# Reading a Helical Interface, One Swap at a Time

## The starting design and how it sits

Our target is a phage tail protein, or possibly one domain of one. Its sequence comes first, then that of the binder we start from, an 80-residue minibinder.

Target sequence: MAVTFTNNWKNILDKLESVLEGEFKGALPVYKGSEIPKGVSQAIRLFPLGSIIKEHQDILSETREYSIGVEFVFKEINLTETALDHILRYVSRIQLLIRKNSTMTLADSTNAWNGRIETEEFSTDEESGANTTSWEFKCSHAYIVT

Starting binder sequence: HSEREEMREILEELLDELTDIQNALDKAEHKFLKLQQRFQKEGSPNAEKAERILKVLMRAWDAVQEIVDAVEEALEIVDQ

This is the structural model for those sequences.
Amino acid sequence: MAVTFTNNWKNILDKLESVLEGEFKGALPVYKGSEIPKGVSQAIRLFPLGSIIKEHQDILSETREYSIGVEFVFKEINLTETALDHILRYVSRIQLLIRKNSTMTLADSTNAWNGRIETEEFSTDEESGANTTSWEFKCSHAYIVT
Amino acid sequence: HSEREEMREILEELLDELTDIQNALDKAEHKFLKLQQRFQKEGSPNAEKAERILKVLMRAWDAVQEIVDAVEEALEIVDQ
């Protein structure tokens, strides 16, 4: 008998990508797990960080907390006051967007809930000029094996 | 039920159009930021103009956001 399964990681990542793309509509492309192309000067990267089981209801059901890395990358060698203002405006918009979408309806009609940013870190790679804002996004999802 | 849905649909369509304008501004802002950076590296006097234009576009984005906020308030009234 074949096992029917739901790819929860894909569904969650796809929905988070859709939320981000809906806000920025190509002004800020979103890449899942791939490197940002060399000609792209700003983008968002998404990548899985892990998950933990928060609660078992029974042997066939569980609530998992998923952790996803979200990176806003802006390539600029000389970070002027204007460039910093640009970065921080986008950072603030991403933070607010995630807060306003804390419940996400997934492709299988289930919900991921309590979506939130847990950490925020700024970093600079002086060699490439990449200025990165990194977030740890977390959300919860309940899954029942049928 | 049907009347609330109709009001919501009108307001949500308006929000989508407004966000389309903000996305166009996002793209223009990015292009002018890249121009300003290039002009500054080249020593062009147009670096200052590009920076001024970028700041004007940021203000335009903020102005559209005020309209978005007002439409979102209208959506709250629909849901009351």

Nothing here was tested at the bench: the structures are computed models, and every verdict on binding is a computed prediction.

How does the starting design sit? It lays two helices against the target. At one end of helix 1, the binder's D16 and D20 form salt bridges with the target's K25, and N23 packs against the target's F24 and K25. Further along, the binder's D26 pairs with the target's R93 and hydrogen-bonds to Y90, and L33 rests among the target's F74, A83 and H86. Beyond it, the binder's Q37 meets the target's E76. On helix 2, the binder's L54 packs on the target's T82, M58 on H86 and R89, and W61 on R93, while D62 forms a salt bridge with R89. So the target offers a helix rich in arginine, a few nonpolar patches, and loops on either side. What does each place ask for?

## The charged edges and the F74 to N78 side

Take two swaps on helix 1 together, D26T and H30R. For binding to the target, is this variant an upgrade or a downgrade?

Result: A downgrade, by prediction. In the best design so far, the binder's D26 has a salt bridge with the target's R93 and a hydrogen bond to Y90, while H30 hydrogen-bonds to the target's S41 and packs on Q42. The model finds no reliable placement for the variant, so its new contacts cannot be read. Threonine has neither aspartate's charge nor much nonpolar surface to offer instead, which may contribute, but the two swaps cannot be separated. The best design so far stays as it was.

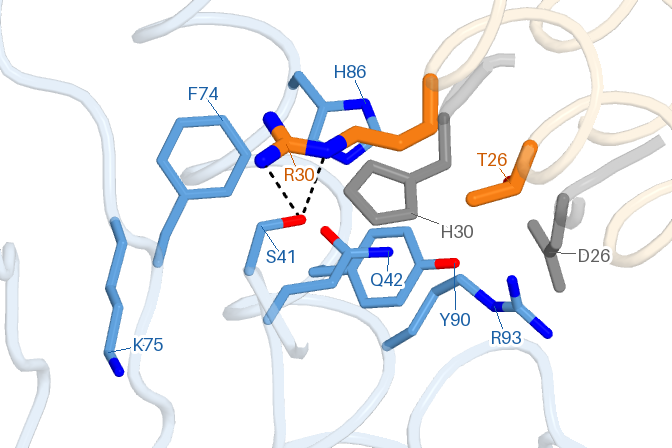
The swaps D26T and H30R near the target's S41, Q42, Y90 and R93, with the old side chains in gray, the new ones in orange and the target's residues in blue. Each close-up shows one of several predicted models, with close polar atoms joined by dashes; the description keeps to bonds found in a majority of the models.

Now to helix 2, with E72V. Would you label it gain, loss or neutral for predicted binding?

Result: Loss. The binder's E72 only just reaches the target's K100 in the current model, and the variant has no dependable pose to compare. Still, an acid can attract a lysine and valine cannot, so losing the negative charge is a plausible reason. The swap is not kept.

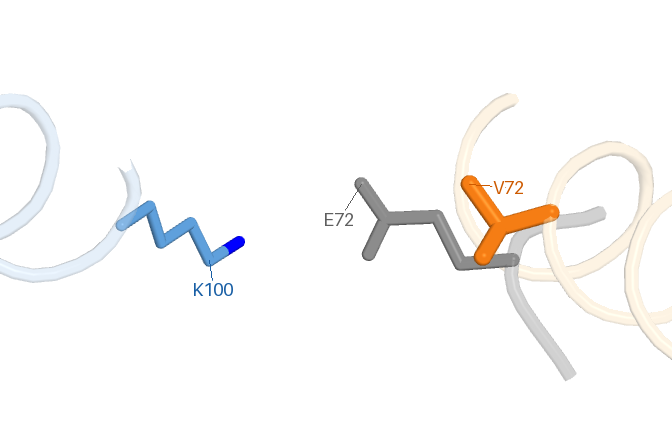
The swap E72V beside the target's K100.

Back on helix 1, L33M and Q37N arrive together. Is predicted binding worse or better with them?

Result: Neither; it is about unchanged. The binder's L33 packs on the target's F74, A83 and H86, and Q37 packs on and hydrogen-bonds to E76. With no trustworthy pose for the variant, we cannot tell whether both swaps are harmless or one offsets the other. Methionine is at least nonpolar like leucine, and asparagine keeps glutamine's amide, so the chemistry changes little. The best design so far remains in place.

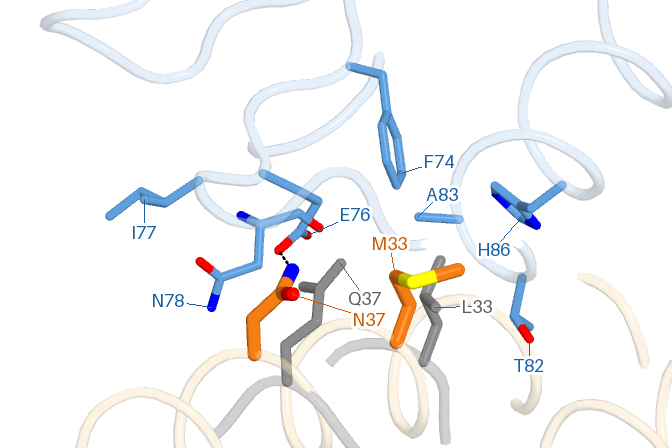
The swaps L33M and Q37N among the target's F74, E76, A83 and H86.

## The arginine face and the T82 contact

Next, W61S, on helix 2: a large aromatic side chain gives way to a small polar one. I'm sorry to put you on the spot, but is it a favourable change for binding the target?

Result: Yes, favourable, the prediction says. The binder's W61 packs on the target's R93, whereas S61 packs on R89. Around it, the binder's T19 now packs on the target's E23, Q22 packs on R93, and N23 hydrogen-bonds to the backbone of E23. There are losses too: N23 leaves K25, L33 leaves F74, and M58 leaves R89. Perhaps the smaller side chain leaves room for a better overall fit. W61S is carried forward.

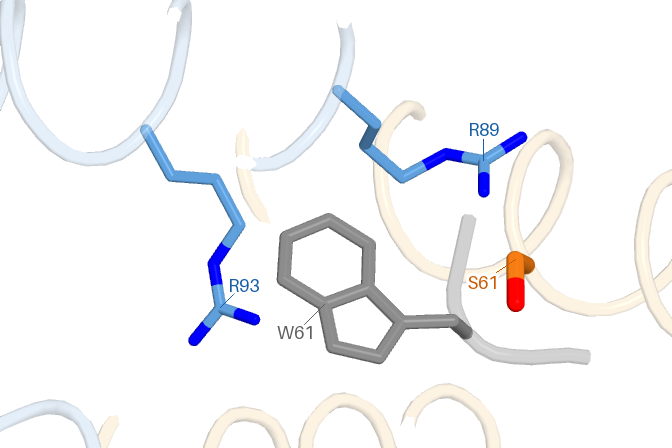
The swap W61S near the target's R89 and R93.

With serine at 61, consider L54I on helix 2, which merely rearranges a nonpolar side chain. An upgrade or a downgrade?

Result: An upgrade, as predicted. Before and after, the binder's residue 54 packs on the target's T82, so its own contact doesn't explain the improvement. Elsewhere, the binder's D26 gains a salt bridge with the target's R89, and S61 trades packing on R89 for a hydrogen bond to it. These shifts accompany the swap, but whether they cause the improvement is unclear. L54I joins the best design so far.

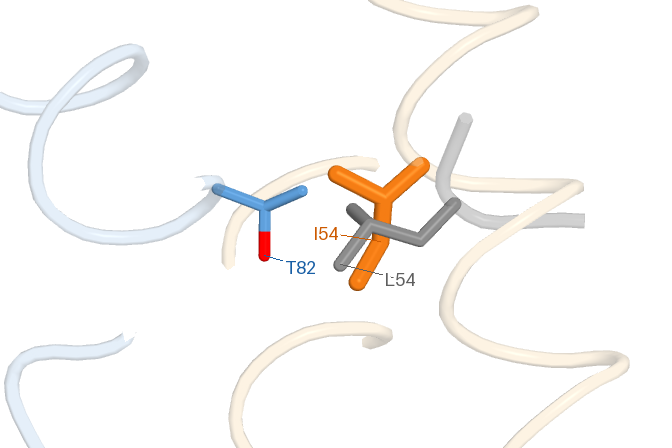
The swap L54I against the target's T82.

Two swaps again, one on each helix: H30N and E72H. Gain, loss or neutral?

Result: Loss, and a large one in the prediction. Here the binder's H30 hydrogen-bonds to the target's S41 and packs on Q42, while E72 now has a salt bridge with K100. The variant gives no pose we can rely on. Histidine cannot supply glutamate's negative charge opposite a lysine, which probably hurts, but H30N may share the blame. Neither swap is kept.

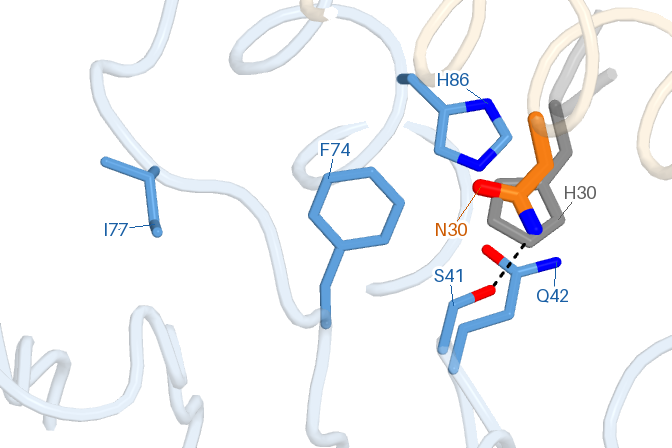
The swap H30N near the target's S41, Q42, F74 and H86.

Return to position 37 on helix 1, this time with Q37T alone. Is predicted binding worse or better?

Result: Neither; about the same. The binder's Q37 packs on the target's I77 and hydrogen-bonds to N78 and to the backbone of E76 and N78. T37 packs on I77 and N78 and keeps a hydrogen bond to the backbone of N78. Also, the binder's Q40 picks up a hydrogen bond to N78, though E72 no longer packs on K100. A shorter polar side chain seems able to do enough here. The best design so far keeps its glutamine.

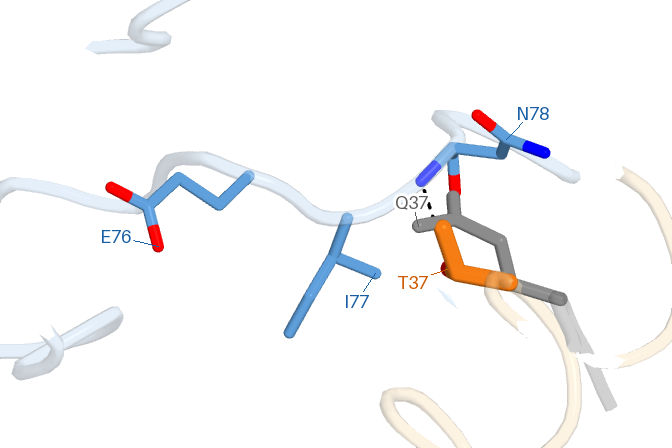
The swap Q37T beside the target's E76, I77 and N78.

Now D26M, in the middle of helix 1, an acid replaced by a long nonpolar side chain. Could you say whether it is favourable for binding the target?

Result: Yes, and by a wide margin in the prediction. The binder's D26 has salt bridges with the target's R89 and R93 and packs on Y90. M26 gives up those salt bridges but packs on H86, R89, Y90 and R93. Meanwhile the binder's E29 loses its salt bridge with R89, L33 leaves I77, and S61 loses its hydrogen bond to R89. The likely reason is that methionine's larger nonpolar surface suits this crowded spot better than a charge does. D26M is carried forward.

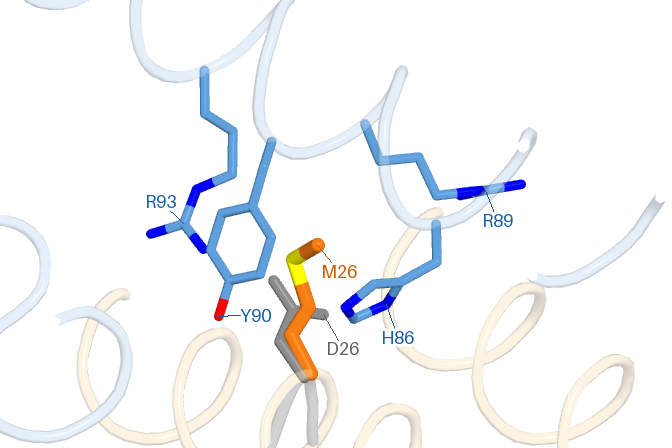
The swap D26M among the target's H86, R89, Y90 and R93.

## The pocket around F74 and H86

What about L33V, on helix 1, one nonpolar side chain exchanged for a shorter one? An upgrade or a downgrade?

Result: A downgrade, and a large one by prediction. The binder's L33 packs on the target's T82, A83 and H86; V33 keeps only A83. The binder's M26 also leaves H86, and Q37 loses hydrogen bonds to N78 and to the backbone of E76, while H30 gains packing on F74. Valine is probably too small to fill leucine's place. Leucine stays.

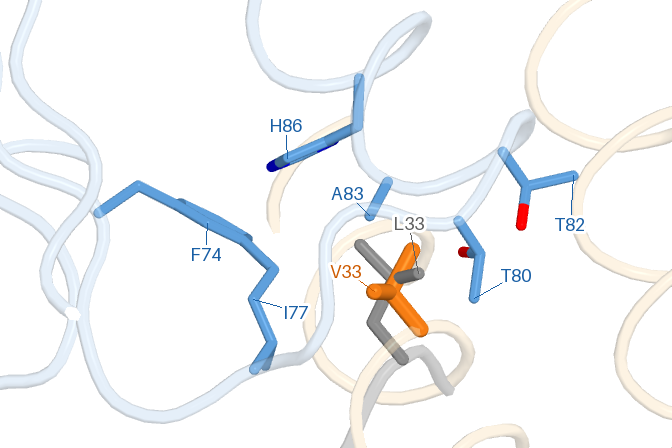
The swap L33V near the target's F74, T82, A83 and H86.

Next come H30G on helix 1 and D62Y on helix 2, tried together. Gain, loss or neutral?

Result: Gain, in the prediction. The binder's H30 gives up its hydrogen bonds to the target's S41 and Q42, and G30 makes only marginal contact with Q42, F74 and H86. D62 loses its salt bridge with R89, but Y62 packs on R89 and D85 and hydrogen-bonds to D85. Nearby, the binder's E29 regains its salt bridge with R89, and L33 and K34 pack on F74, while K34 leaves I77 and M58 leaves H86 and R89. Tyrosine's ring and hydroxyl offer both packing and polar contact, a plausible source of the gain, but the pair was never split. Both swaps are carried forward.

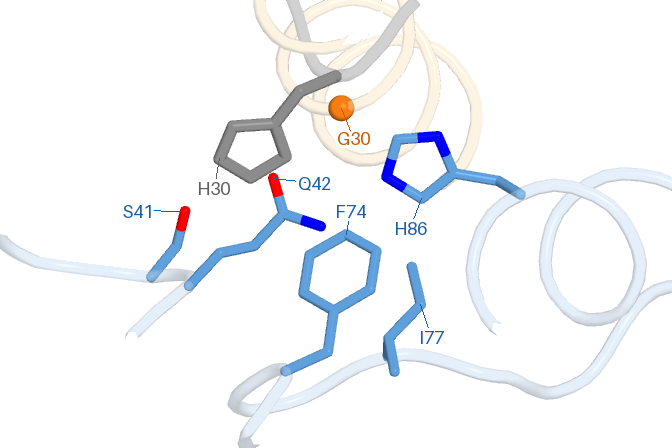
The swap H30G near the target's S41, Q42, F74 and H86.

On helix 1 again, L15H and E29N come as a pair. Is predicted binding worse or better?

Result: Worse, by a large margin. The binder's E29 hydrogen-bonds to the target's H86 and forms a salt bridge with R89; L15 has no steady contact with the target. The variant has no reliable pose. Asparagine lacks the charge to pair with R89, a likely part of the trouble, but L15H may add its own harm. The best design so far is unchanged.

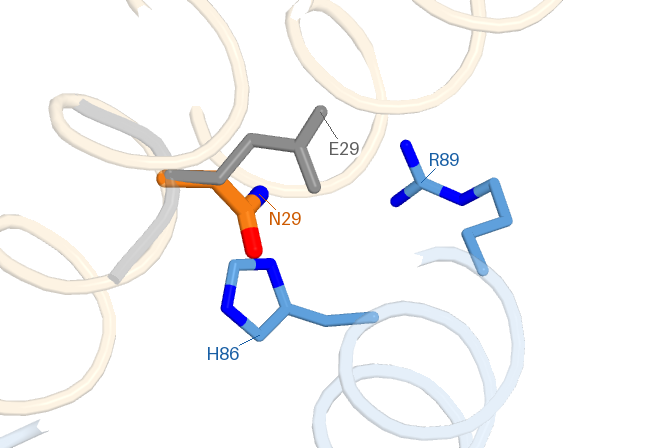
The swap E29N, laid onto the earlier design's pose, near the target's H86 and R89.

Would K34I, also on helix 1, be a favourable change for binding the target, if I may trouble you for a guess?

Result: Neutral, by prediction. The binder's K34 packs on the target's F74 and hydrogen-bonds to the backbone of K75 and E76. I34 keeps the packing and loses the hydrogen bonds. Perhaps isoleucine's nonpolar character beside F74 makes up for them. The lysine stays in the best design so far.

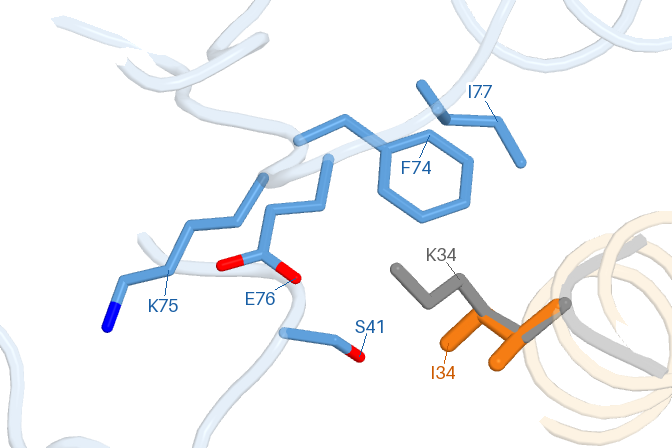
The swap K34I near the target's F74, K75 and E76.

What if the charge at position 29 on helix 1 is reversed, with E29R? An upgrade or a downgrade?

Result: A downgrade, predicted to be large. The binder's E29 has its hydrogen bond to the target's H86 and its salt bridge with R89, and no dependable pose shows what R29 does instead. Two arginines repel each other, so a positive charge facing R89 is a likely cause. This time the swap stands alone, so the loss belongs to position 29. E29 is retained.

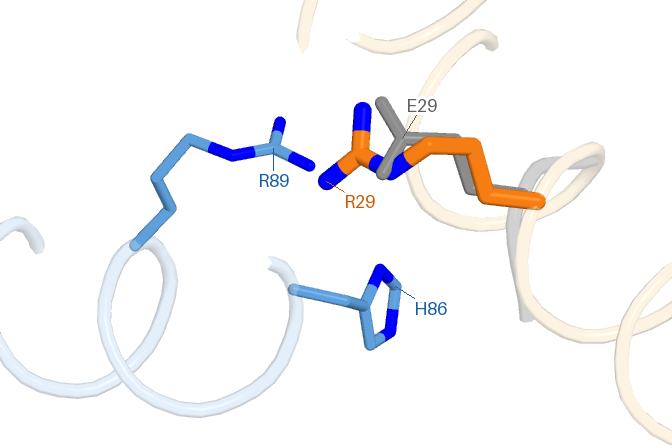
The swap E29R, laid onto the earlier design's pose, near the target's H86 and R89.

## From the K25 end back to the F74 pocket

Closer to the start of helix 1, N23M replaces a polar side chain with a nonpolar one. Gain, loss or neutral?

Result: Loss, by prediction. The binder's N23 hydrogen-bonds to the target's R93 and to the backbone of E23 and F24, and packs on F24 and A27. M23 keeps that packing and adds R93, but loses all those hydrogen bonds. The binder's Y62 also leaves D85, though S61 gains a hydrogen bond to R89. Asparagine's polar contacts are probably worth more here than extra nonpolar surface. N23 stays.

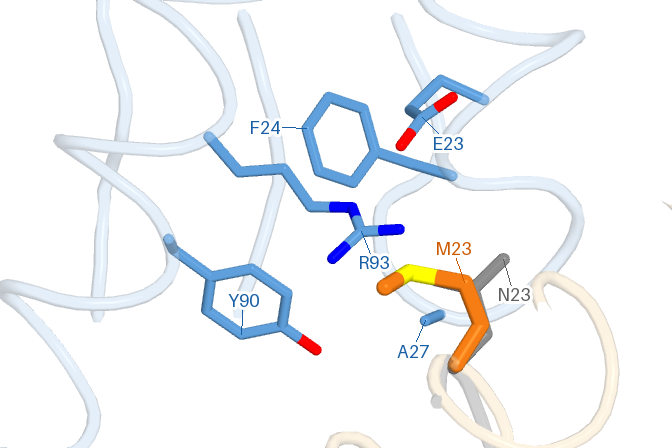
The swap N23M near the target's E23, F24, A27 and R93.

Position 29 comes up once more with E29Q, close in size but without the charge. Is predicted binding worse or better?

Result: Worse. The binder's E29 hydrogen-bonds to the target's H86 and pairs with R89; Q29 only packs on H86. The binder's S61 gains a hydrogen bond to R89, which evidently doesn't compensate. Since glutamine is so like glutamate in size, the missing negative charge is the likely reason. The swap is not kept.

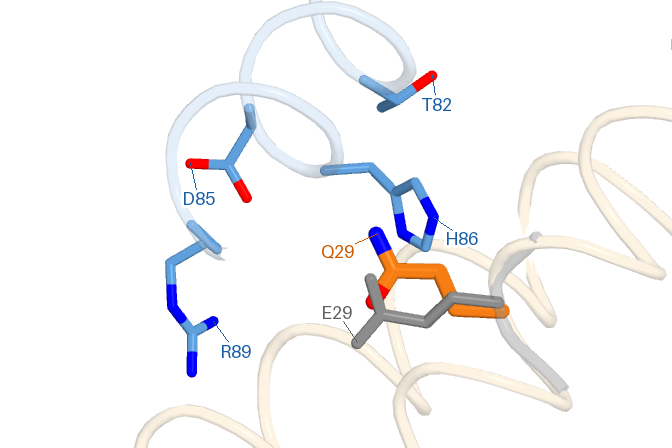
The swap E29Q near the target's H86 and R89.

Could you say whether D16G, near the start of helix 1, favours binding the target?

Result: Neutral, neither favourable nor harmful in the prediction. The binder's D16 forms a salt bridge with the target's K25, and G16 makes no steady contact. The binder's D20 also pairs with K25, so one acid may be enough. The best design so far keeps D16.

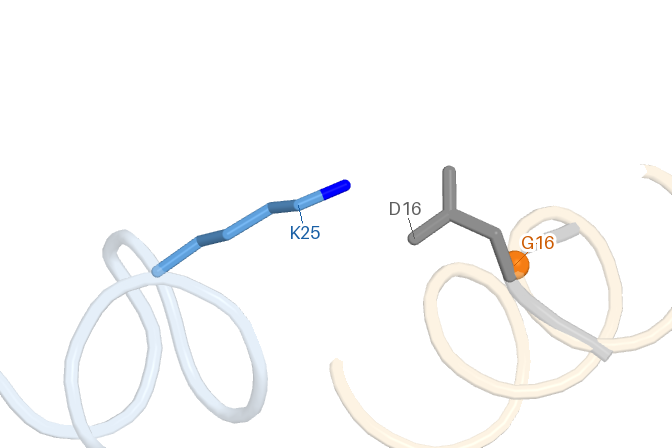
The swap D16G near the target's K25.

Now M26D and Q37E on helix 1, which put an acid at each position. An upgrade or a downgrade?

Result: A downgrade, and a large one as modelled. The binder's M26 packs on the target's H86, R89 and Y90; D26 has salt bridges with R89 and R93 and packs on Y90. E37 loses a hydrogen bond to the backbone of E76 and packing on N78, but keeps its other contacts. Aspartate's smaller nonpolar surface at 26 is a likely contributor, in line with the earlier D26M result, though Q37E may matter too. Neither swap is kept.

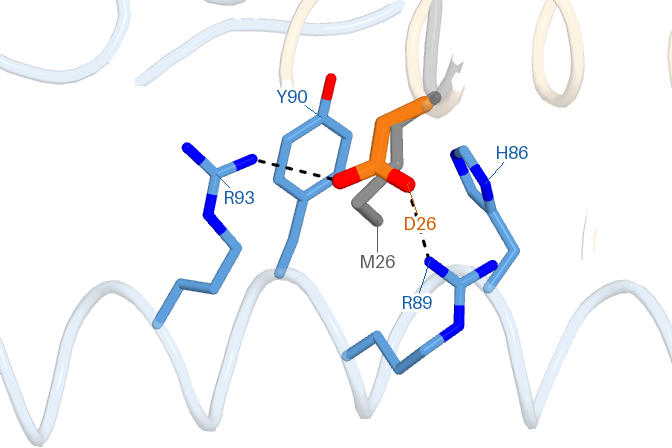
The swap M26D among the target's H86, R89, Y90 and R93.

And K27I with L33F, both on helix 1? Gain, loss or neutral?

Result: Loss, again a large one in the prediction. Oddly, the binder's residue 27 packs on the target's A27 before and after, and residue 33 packs on F74, T82, A83 and H86 either way. The losses lie nearby: the binder's K34 leaves F74 and the backbone of K75, and Q37 leaves N78. Phenylalanine's extra bulk may disturb its neighbours, but the contacts don't settle which swap does the damage. The best design so far stands.

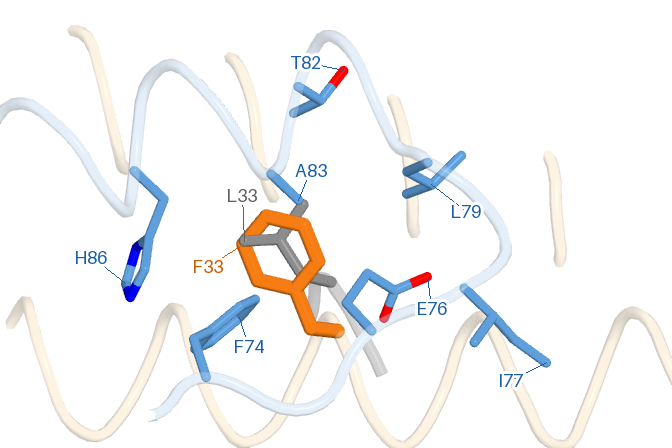
The swap L33F near the target's F74, T82, A83 and H86.

## What this target wants from a binder

The overall best design is the starting binder with D26M, H30G, L54I, W61S and D62Y, and it is predicted to bind far better than the start.

Final binder sequence: HSEREEMREILEELLDELTDIQNALMKAEGKFLKLQQRFQKEGSPNAEKAERIIKVLMRASYAVQEIVDAVEEALEIVDQ

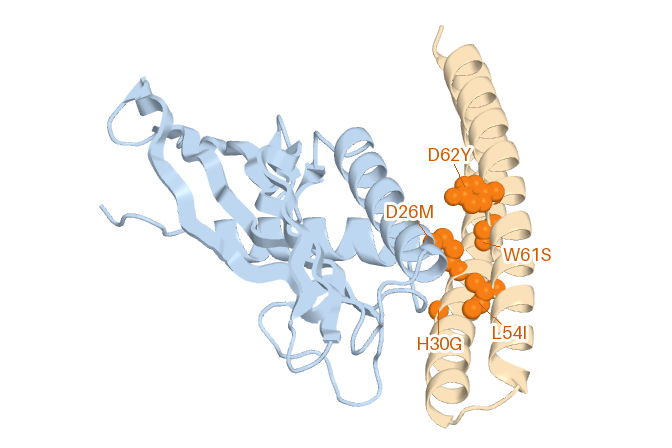
The whole final complex, with the target in pale blue, the binder in pale orange and the side chains that differ from the start as orange spheres.

What do the predictions favor? At binder position 26, a long nonpolar side chain that can lie over the target's H86, R89 and Y90; aspartate does worse, even with its salt bridges. At position 29, a negative charge for the target's R89, with no neutral or positive substitute. At 33, leucine: valine is too small, phenylalanine did badly in company with K27I, and methionine passed only alongside Q37N. At 23, asparagine, for its hydrogen bonds to the target's E23, F24 and R93.

On helix 2, the predictions favor isoleucine over leucine at 54, against the target's T82, and small serine over tryptophan at 61. Tyrosine at 62 looks promising beside the target's D85 and R89, but it came with H30G, so its own share is unknown. An acid at 72 suits the target's K100.

Other places are more forgiving. Position 37 accepts threonine, position 34 accepts isoleucine, and position 16 can lose its acid while D20 remains. What should a designer avoid? Removing the acid that faces R89, shrinking the leucine in the F74 and H86 pocket, and assuming that a salt bridge always beats good nonpolar packing.